# Reading a nanobody interface with a PTS sugar transporter subunit

The starting design was a 121-residue nanobody, modelled against PTS sugar transporter subunit IIA from Bacillaceae.

Target sequence: MMTALILAGHDQFPEGLKHTGEFISGSEAGVEICPLHSEESTDTYKEKLLSTINQMDEDAPVIVLCDLIGGTPFKAALEIARSTKKQVRIIAGINLPGLLTGIMLKDSLSVDELVKEIIKETQDSVKAF

Starting nanobody: QVQLVETGGGLVQPGGSLRLSCAASGFIFKKYIMGWARQVPGKGLEWVSYILNPGFMLYQDSVKGRFTISRDNAKSTVYLQMNSLKPEDTAVYYCATVEIAKNYKPSEISWGQGTQVTVSS

Modelled complex:
């Protein structure tokens, strides 16, 4: 079983998080990026995200990992998820531990189990000292 | 050729401890995600724990706090320390290494032969 991962976020966030994940894991990351650049319209961005989703294996569920709930990448992902026959899930507020969890477990869990694990690790990683 | 050889299984009473070892060869060990999965009787194969390079480890909820995964890159060996063992931990434990493929293709998982862990009175 395989779930595809897409980082959808503002500016350098998707690229930075992907590259950091590769640095830590020591391997090519199992995540694609779909950054929103400042001059892109909402419609242009949505078309880009849809194209990225359609590049994934036809039968693979997709998790779109967004930086900010309510941001343009999140809203575009939500609209696509409602209109596509692919299984698309959306997580907003992703961080590096959440991304790493997704990469490590995407071939071991169903998409619904994977979403739960990513959320858990994302939340559990936030500590004050 | 990737080879993974598990040792350390056996019979143990509830509450006891075992340490599994997995000797790896045929790849650059320090660059790979290493882990453990288990085949519980009457259930499918389920993941147990994965380790990246030192500092990031994941555990299935049912073993969190009781099991500890570790790796020794110099010896190309991954370990699973299993404490407070319960009858439901009875399974064949498999060492795994994961080569992460691109998103549009499945990752390649290589497995060892397995080692039996039996927890019973």
């Amino acid at each position: 079983m395989m779930t595809a991962l897409i980082l959808a976020g503002h500016d350098q966030f998707p690229e930075g998080l992907k590259h950091t994940g590769e640095f830590i894991s020591g391997s090519e990351a199992g995540v694609e990026i779909c950054p929103l650049h400042s001059e892109e319209s909402t419609d242009t961005y949505k078309e880009k995200l849809l194209s990225t989703i359609n590049q994934m294996d036809e039968d693979a569920p997709v998790i779109v990992l967004c930086d900010l709930i309510g941001g343009t990448p999140f809203k575009a992902a939500l609209e696509i998820a409602r209109s596509t026959k692919k299984q698309v899930r959306i997580i907003a507020g992703i961080n590096l531990p959440g991304l790493l969890t997704g990469i490590m477990l995407k071939d071991s869990l169903s998409v619904d189990e994977l979403v739960k694990e990513i959320i858990k690790e994302t939340q559990d990683s936030v500590k004050a000292f | 050729q990737v080879q993974l050889v598990e040792t350390g299984g056996g019979l143990v009473q509830p509450g006891g401890s075992l340490r599994l070892s997995c000797a790896a060869s045929g790849f650059i060990f320090k660059k790979y995600i290493m882990g453990w999965a288990r085949q519980v009787p009457g259930k499918g194969l389920e993941w147990v724990s994965y380790i990246l390079n030192p500092g990031f480890m994941l555990y299935q909820d049912s073993v969190k706090g009781r099991f500890t995964i570790s790796r020794d890159n110099a010896k190309s060996t991954v370990y699973l320390q299993m404490n407070s063992l319960k009858p439901e931990d009875t399974a064949v434990y498999y060492c795994a290494t994961v080569e992460i493929a691109k998103n549009y293709k499945p990752s390649e998982i290589s497995w060892g032969q397995g080692t039996q862990v039996t927890v019973s009175s």

The nanobody's Ile33 in CDR1, Trp47 in the framework, and Tyr50, Leu52, Phe56 and Leu58 in CDR2 lay against a largely hydrophobic helical surface that included target Leu100, Met104 and Leu105. CDR3 reached toward the target's N-terminus and its loops around Glu28 and Asp107. Numbering runs sequentially along each chain rather than following an antibody scheme.

All structures, and the effect of every swap, were computed rather than measured. Each mutant was compared with the parent sequence, meaning the best design up to that point.

## 1. Positions 56 and 58

The mutant p.Phe56Gly/p.Leu58Lys was predicted to bind worse and had no reliable pose. In the parent, Phe56 covered target Pro97, Leu100 and Met104, while Leu58 met target Thr101, Met104, Leu105 and Glu121. Removing a ring and adding a charge probably left this greasy surface poorly covered.

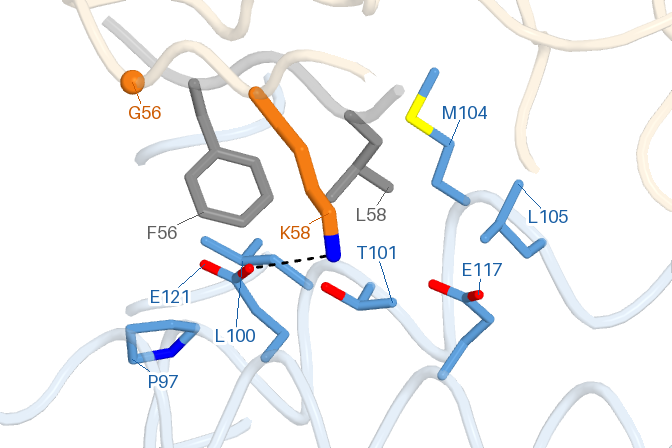
The swaps p.Phe56Gly/p.Leu58Lys near target Leu100, Met104 and Leu105, with old side chains gray, new ones orange and target residues blue. These views use one predicted model apiece and draw its polar contacts as dashes; the text counts only contacts that most of the models share.

## 2. Positions 58 and 100

With p.Leu58Ser/p.Ile100Ser, the design ranked lower, and its placement became uncertain. Ile100 in CDR3 had rested on target Ile103. Serine is small and polar, so either swap could have cost hydrophobic contact.

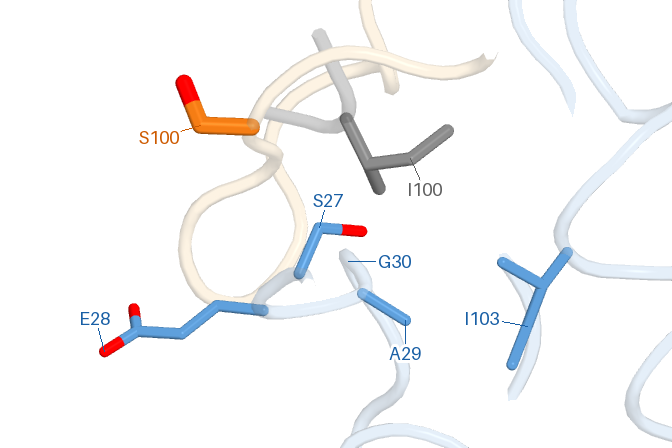
The swap p.Ile100Ser near target Ala29 and Ile103.

## 3. Positions 50, 58, 59 and 100

The combination p.Tyr50Asn/p.Leu58Val/p.Tyr59Glu/p.Ile100Trp was predicted to weaken binding. Tyr50 had touched target Leu105 and hydrogen-bonded to Ser108, whereas Tyr59 only grazed target Lys120. Shorter side chains at 50 and 58, or crowding at 100, might be responsible, but no dependable pose emerged.

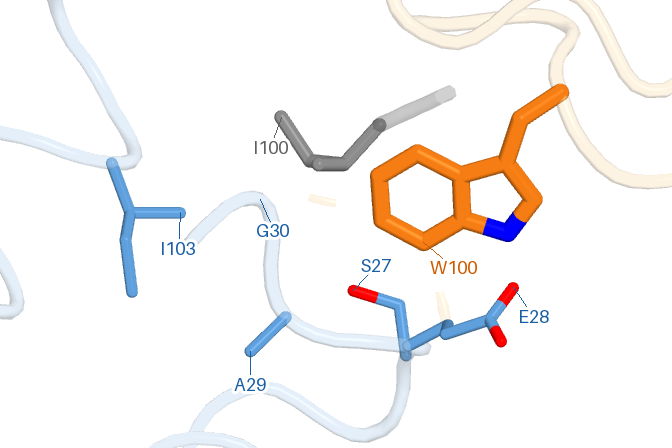
The swap p.Ile100Trp, overlaid on the parent's pose, near target Ala29 and Ile103.

## 4. Positions 52, 56, 102 and 104

The swaps p.Leu52Ala/p.Phe56Leu/p.Lys102Arg/p.Tyr104Phe were predicted to destabilize the complex, leaving its arrangement unresolved. Leu52 had bridged target Ile24, Ser25, Leu100 and Met104, so shrinking it together with Phe56 plausibly hollowed out the interface. The CDR3 swaps, beside target Glu28 and Met56, were chemically milder.

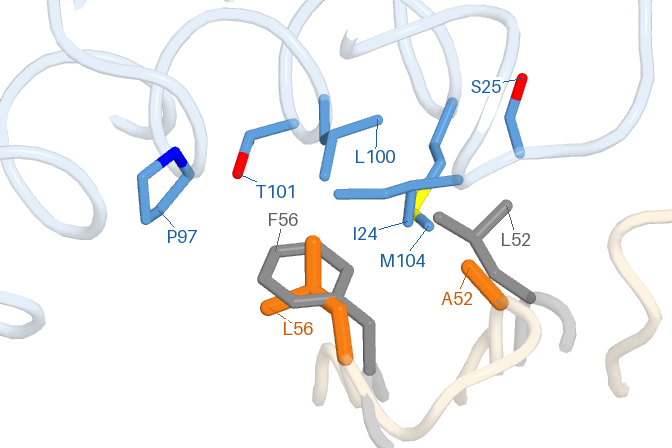
The swaps p.Leu52Ala/p.Phe56Leu near target Ile24, Leu100 and Met104.

## 5. Positions 50 and 100

The mutant p.Tyr50Phe/p.Ile100Leu ranked lower and could not be placed with confidence. Phenylalanine lacks the hydroxyl available for bonding to target Ser108, and leucine would present a differently branched shape to target Ile103. Which of these modest changes mattered remained unclear.

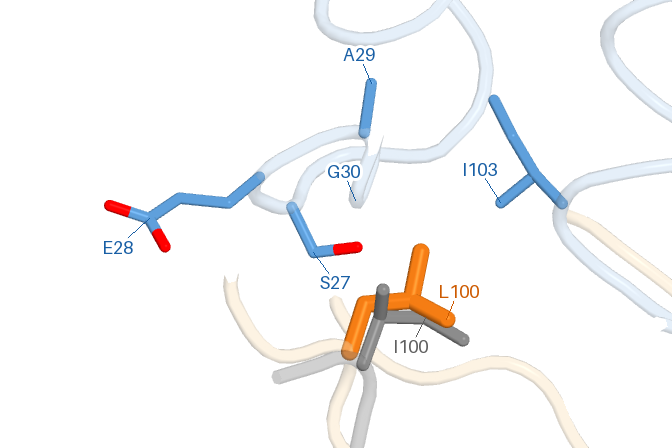
The swap p.Ile100Leu near target Ala29 and Ile103.

## 6. Positions 52 and 107

Weaker binding was predicted for p.Leu52Val/p.Ser107Glu, again without a trustworthy pose. Valine has less reach than leucine toward target Leu100 and Met104. The nanobody's Ser107 had hydrogen-bonded to target Asp107, and glutamate there might have set two negative charges against each other.

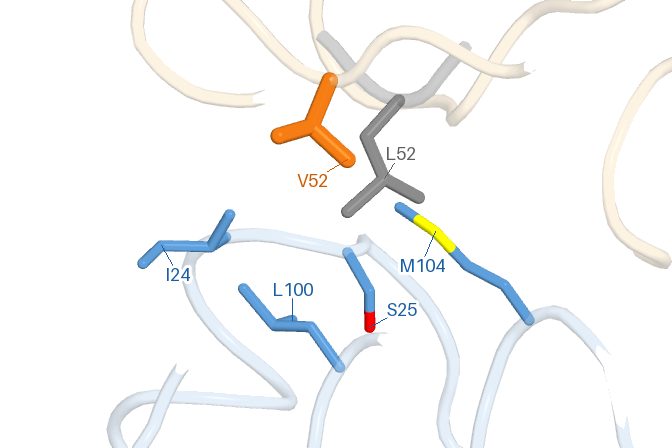
The swap p.Leu52Val near target Ile24, Ser25, Leu100 and Met104.

## 7. Positions 98 and 106

The mutant p.Val98Ile/p.Pro106Arg ranked far higher and became the parent sequence. Ile98 brushed target Met104, where valine had made no consistent contact, and Arg106 lay against target Met2 as proline had. Meanwhile, the nanobody's Asn103 lost contacts with target Ala4, Leu5 and Met56. These changes did not explain so large a gain, although replacing a rigid proline may have let CDR3 settle differently.

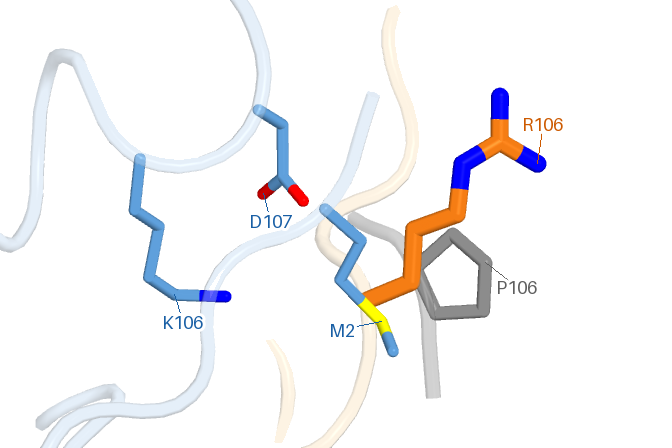
The swap p.Pro106Arg near target Met2, Lys106 and Asp107.

## 8. Positions 33, 50, 52 and 101

The swaps p.Ile33Trp/p.Tyr50Pro/p.Leu52Phe/p.Ala101Gly were predicted to bind much worse, with no credible pose. Ile33, Tyr50 and Leu52 had all converged on target Met104. Two larger rings may have crowded it, while proline could have distorted the nanobody's strand. Ala101 had only skimmed target Ala29 and Gly30.

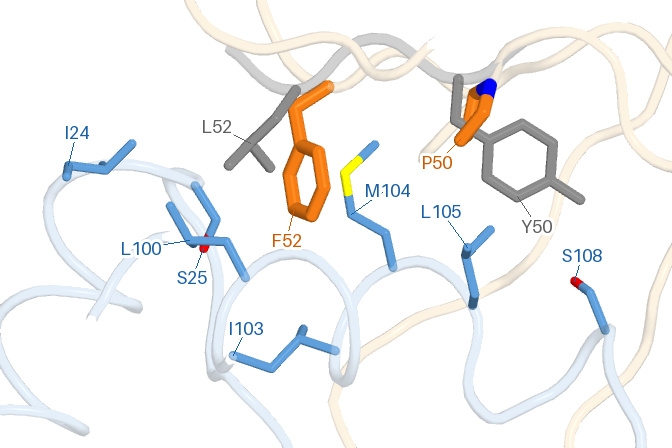
The swaps p.Tyr50Pro/p.Leu52Phe near target Leu100, Met104 and Leu105.

## 9. Positions 33 and 104

The pair p.Ile33Phe/p.Tyr104Lys ranked far lower and yielded no clear pose. Once more, an aromatic ring replaced the compact isoleucine beside target Met104, suggesting limited room. However, lysine also displaced a ring that had lain against target Gln55 and Met56, so the causes could not be separated.

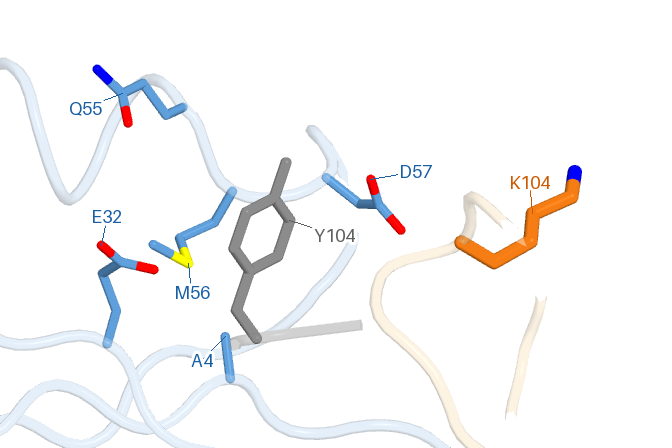
The swap p.Tyr104Lys, overlaid on the parent's pose, near target Gln55, Met56 and Asp57.

## 10. Positions 54, 98, 103 and 104

The mutant p.Pro54Lys/p.Ile98Gln/p.Asn103Pro/p.Tyr104Gly was predicted to strengthen binding and became the parent sequence. Where Pro54 had no stable contact, Lys54 met target Phe23 and Ile24 and formed a backbone hydrogen bond with Ile24. Unlike proline, lysine has a backbone NH to donate.

Gln98 hydrogen-bonded to target Asp107, and Pro103 traded asparagine's bond with target Lys18 for packing against Gly30, Val31 and Glu32. Gly104 retained only glancing contacts. Tyr50 lost target Met104 and Ser108, and Lys102 lost target Glu28. The gains apparently outweighed the losses, though no single swap could be credited.

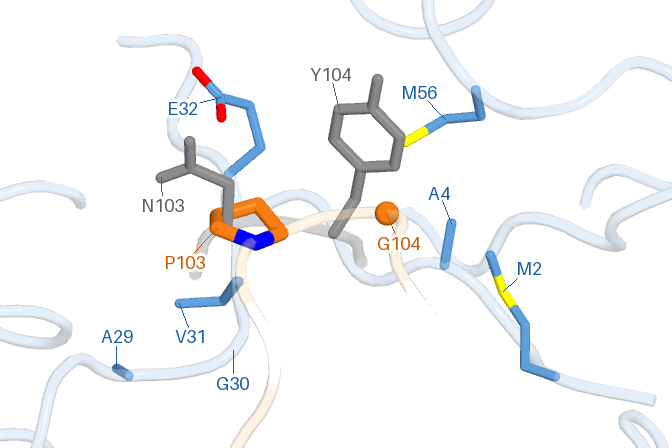
The swaps p.Asn103Pro/p.Tyr104Gly near target Gly30, Val31, Glu32 and Met56.

## 11. Positions 50 and 58

With p.Tyr50Met/p.Leu58Ile, the design was predicted to bind better, and both swaps were carried forward in the parent sequence. Met50 reached target Met104 and Leu105, whereas tyrosine had by then contacted only Leu105. Ile58 kept those same two partners but gave up target Thr101 and Glu121. A flexible methionine beside a branched isoleucine may have fitted this hydrophobic patch more closely.

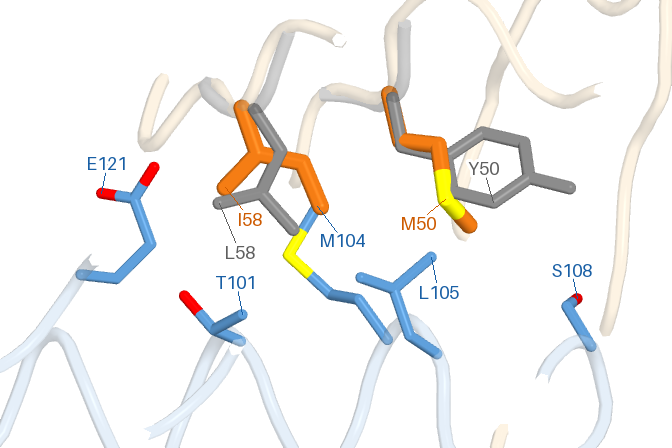
The swaps p.Tyr50Met/p.Leu58Ile near target Met104 and Leu105.

## 12. Positions 56, 58, 103 and 104

The combination p.Phe56Leu/p.Ile58Asp/p.Pro103Asn/p.Gly104Met was predicted to destabilize the complex severely, and no reliable pose remained. Aspartate would bring a charge against target Met104 and Leu105, an unfavorable setting. The mutant also gave up the Phe56 ring and the proline that had rested on target Val31 and Glu32.

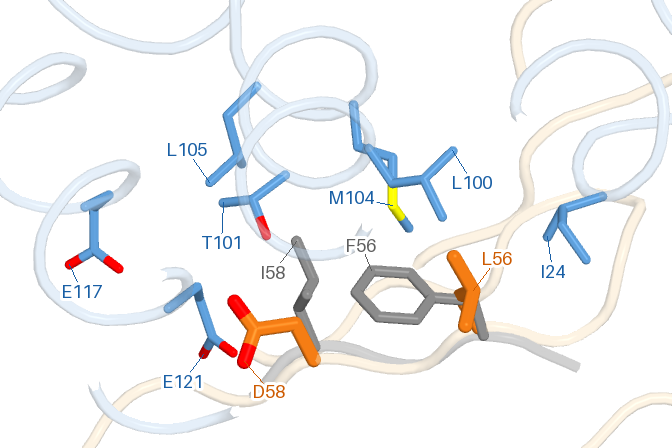
The swaps p.Phe56Leu/p.Ile58Asp, overlaid on the parent's pose, near target Leu100, Met104 and Leu105.

## 13. Positions 54 and 106

The mutant p.Lys54Met/p.Arg106Pro ranked far lower. Met54 preserved the contacts with target Phe23 and Ile24, including the backbone bond, and Pro106 still touched target Met2. The neighboring Lys105, however, lost its backbone hydrogen bond to target Lys106, hinting that proline had altered the loop.

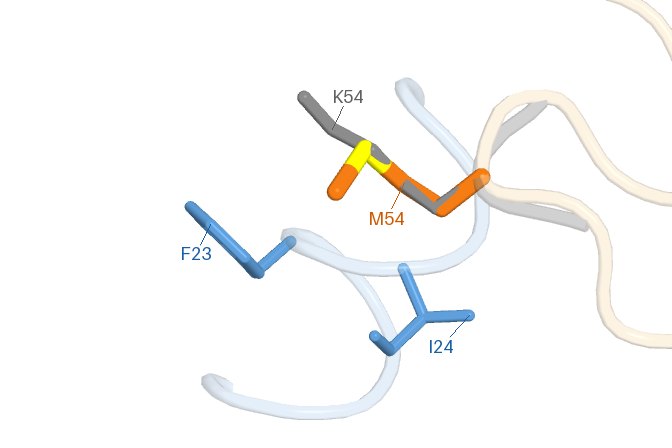
The swap p.Lys54Met beside target Phe23 and Ile24.

## 14. Positions 100 and 106

Much weaker binding was predicted for p.Ile100Val/p.Arg106Pro. Val100 kept target Ala29 and Ile103 as partners, and Pro106 kept target Met2, so the contacts offered no explanation. The return of proline at 106 was the feature shared with the previous mutant.

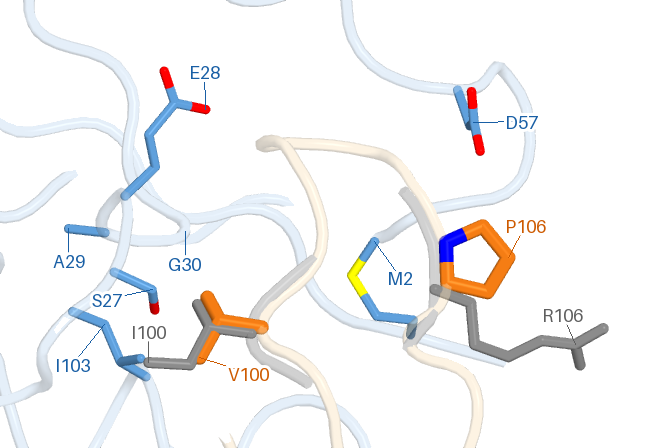
The swaps p.Ile100Val/p.Arg106Pro near target Met2, Ala29 and Ile103.

## 15. Positions 51 and 107

The pair p.Ile51Leu/p.Ser107Gln was predicted to bind far worse. Position 51 only grazed target Met104 with either side chain. Gln107 lay against target Lys106 and Asp107 and kept the backbone bond to Asp107, but lost serine's additional hydrogen bond. A short hydroxyl-bearing side chain may suit that spacing better.

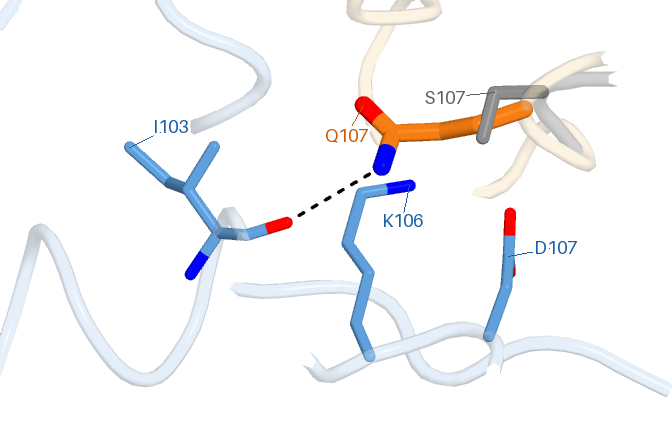
The swap p.Ser107Gln near target Lys106 and Asp107.

## 16. Positions 54 and 100

The mutant p.Lys54Met/p.Ile100Val ranked lower, although both positions kept their partners. Elsewhere, Gln98 gained a bond to the backbone of target Met104, while the nanobody's Asp61 approached the like-charged target Glu117. Each swap had accompanied a larger drop when paired with p.Arg106Pro, which suggested that proline at 106 drove much of those losses.

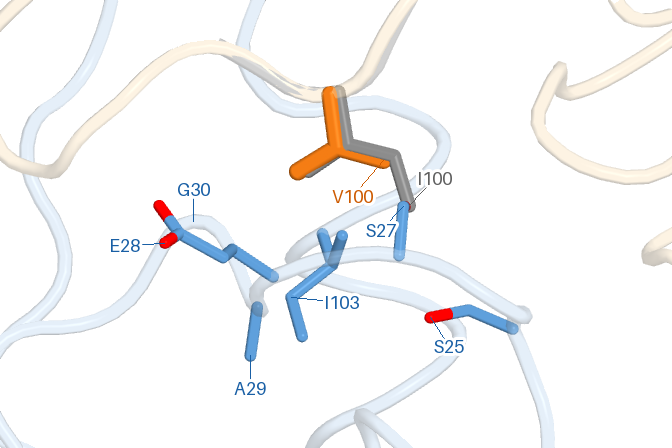
The swap p.Ile100Val near target Ala29 and Ile103.

## 17. Positions 33, 52, 56 and 104

The swaps p.Ile33Tyr/p.Leu52Lys/p.Phe56Leu/p.Gly104Pro were predicted to weaken binding sharply, and the pose was undetermined. The first three altered side chains surrounding target Met104, adding bulk, introducing charge and removing a ring, respectively. Any could have disrupted packing, and proline might also have constrained CDR3.

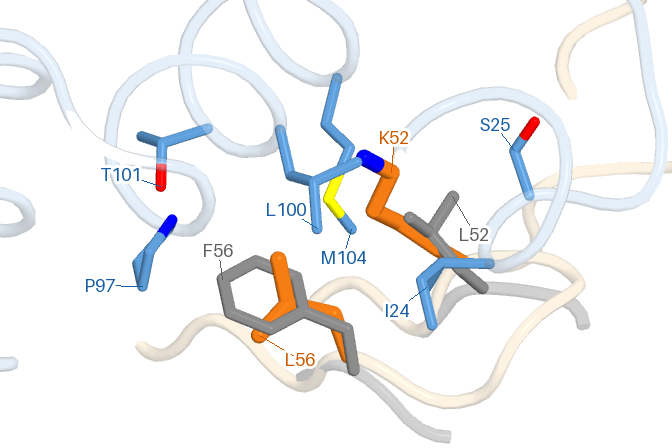
The swaps p.Leu52Lys/p.Phe56Leu, overlaid on the parent's pose, near target Leu100 and Met104.

## 18. Positions 105 and 107

The mutant p.Lys105Tyr/p.Ser107Arg ranked far lower. Arg107 formed a salt bridge with target Asp107 and a bond to the backbone of target Ile103, but sat near the positive target Lys106. Tyr105 made only faint contacts and lacked lysine's backbone bond to target Lys106, while Asp61 stopped packing against target Lys120. Repulsion and lost contacts may have outweighed the new bonds.

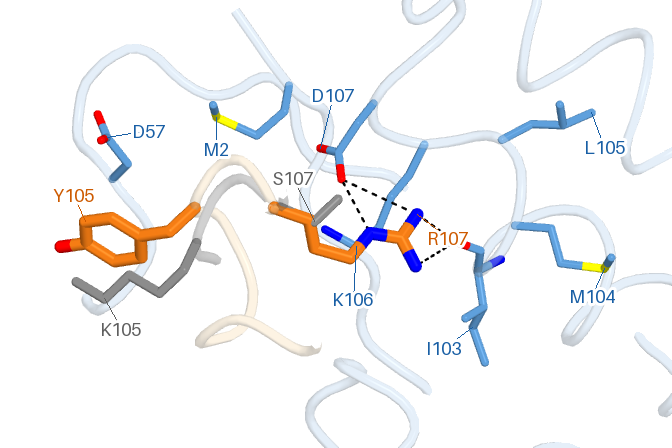
The swaps p.Lys105Tyr/p.Ser107Arg near target Met2, Lys106 and Asp107.

## The resulting design

The best design came from mutant 11 and carried p.Tyr50Met/p.Pro54Lys/p.Leu58Ile/p.Val98Gln/p.Asn103Pro/p.Tyr104Gly/p.Pro106Arg. It ranked far higher than the start, although its predicted interface was only moderately confident.

Final nanobody: QVQLVETGGGLVQPGGSLRLSCAASGFIFKKYIMGWARQVPGKGLEWVSMILNKGFMIYQDSVKGRFTISRDNAKSTVYLQMNSLKPEDTAVYYCATQEIAKPGKRSEISWGQGTQVTVSS

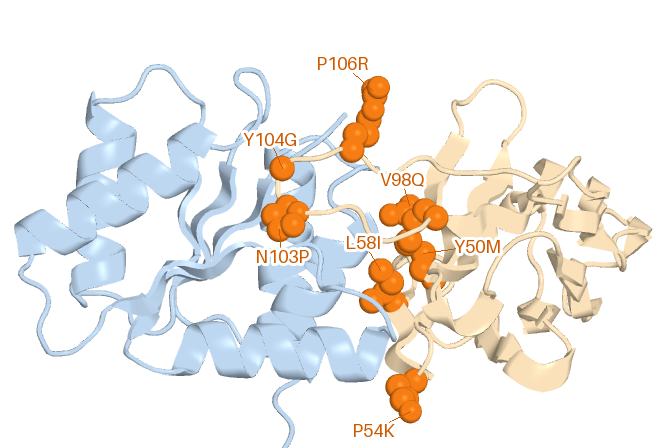
The whole final complex, with the target pale blue, the nanobody pale orange and side chains that differ from the start as orange spheres.

## What this target wants from a binder

The predictions favored a fitted hydrophobic cover over target Leu100, Met104 and Leu105, supplied by nanobody Ile33, Trp47, Met50, Leu52, Phe56 and Ile58. Around it, they favored Lys54 against target Phe23 and Ile24, Ile100 against Ala29 and Ile103, and Pro103 against Val31 and Glu32.

At the polar edge, the preferred design had Lys105 bonding through its backbone to target Lys106, arginine at 106 beside target Met2, and a small serine at 107 bonding to target Asp107. Framework Asp61 and Lys64 formed salt bridges with target Lys120 and Glu121, but were never varied.

Because swaps always came in groups, the cautions remained inferences. The predictions argued against aromatic residues at 33, replacing Leu52 or Phe56, small or charged residues at 58, longer side chains at 107, and proline at 106.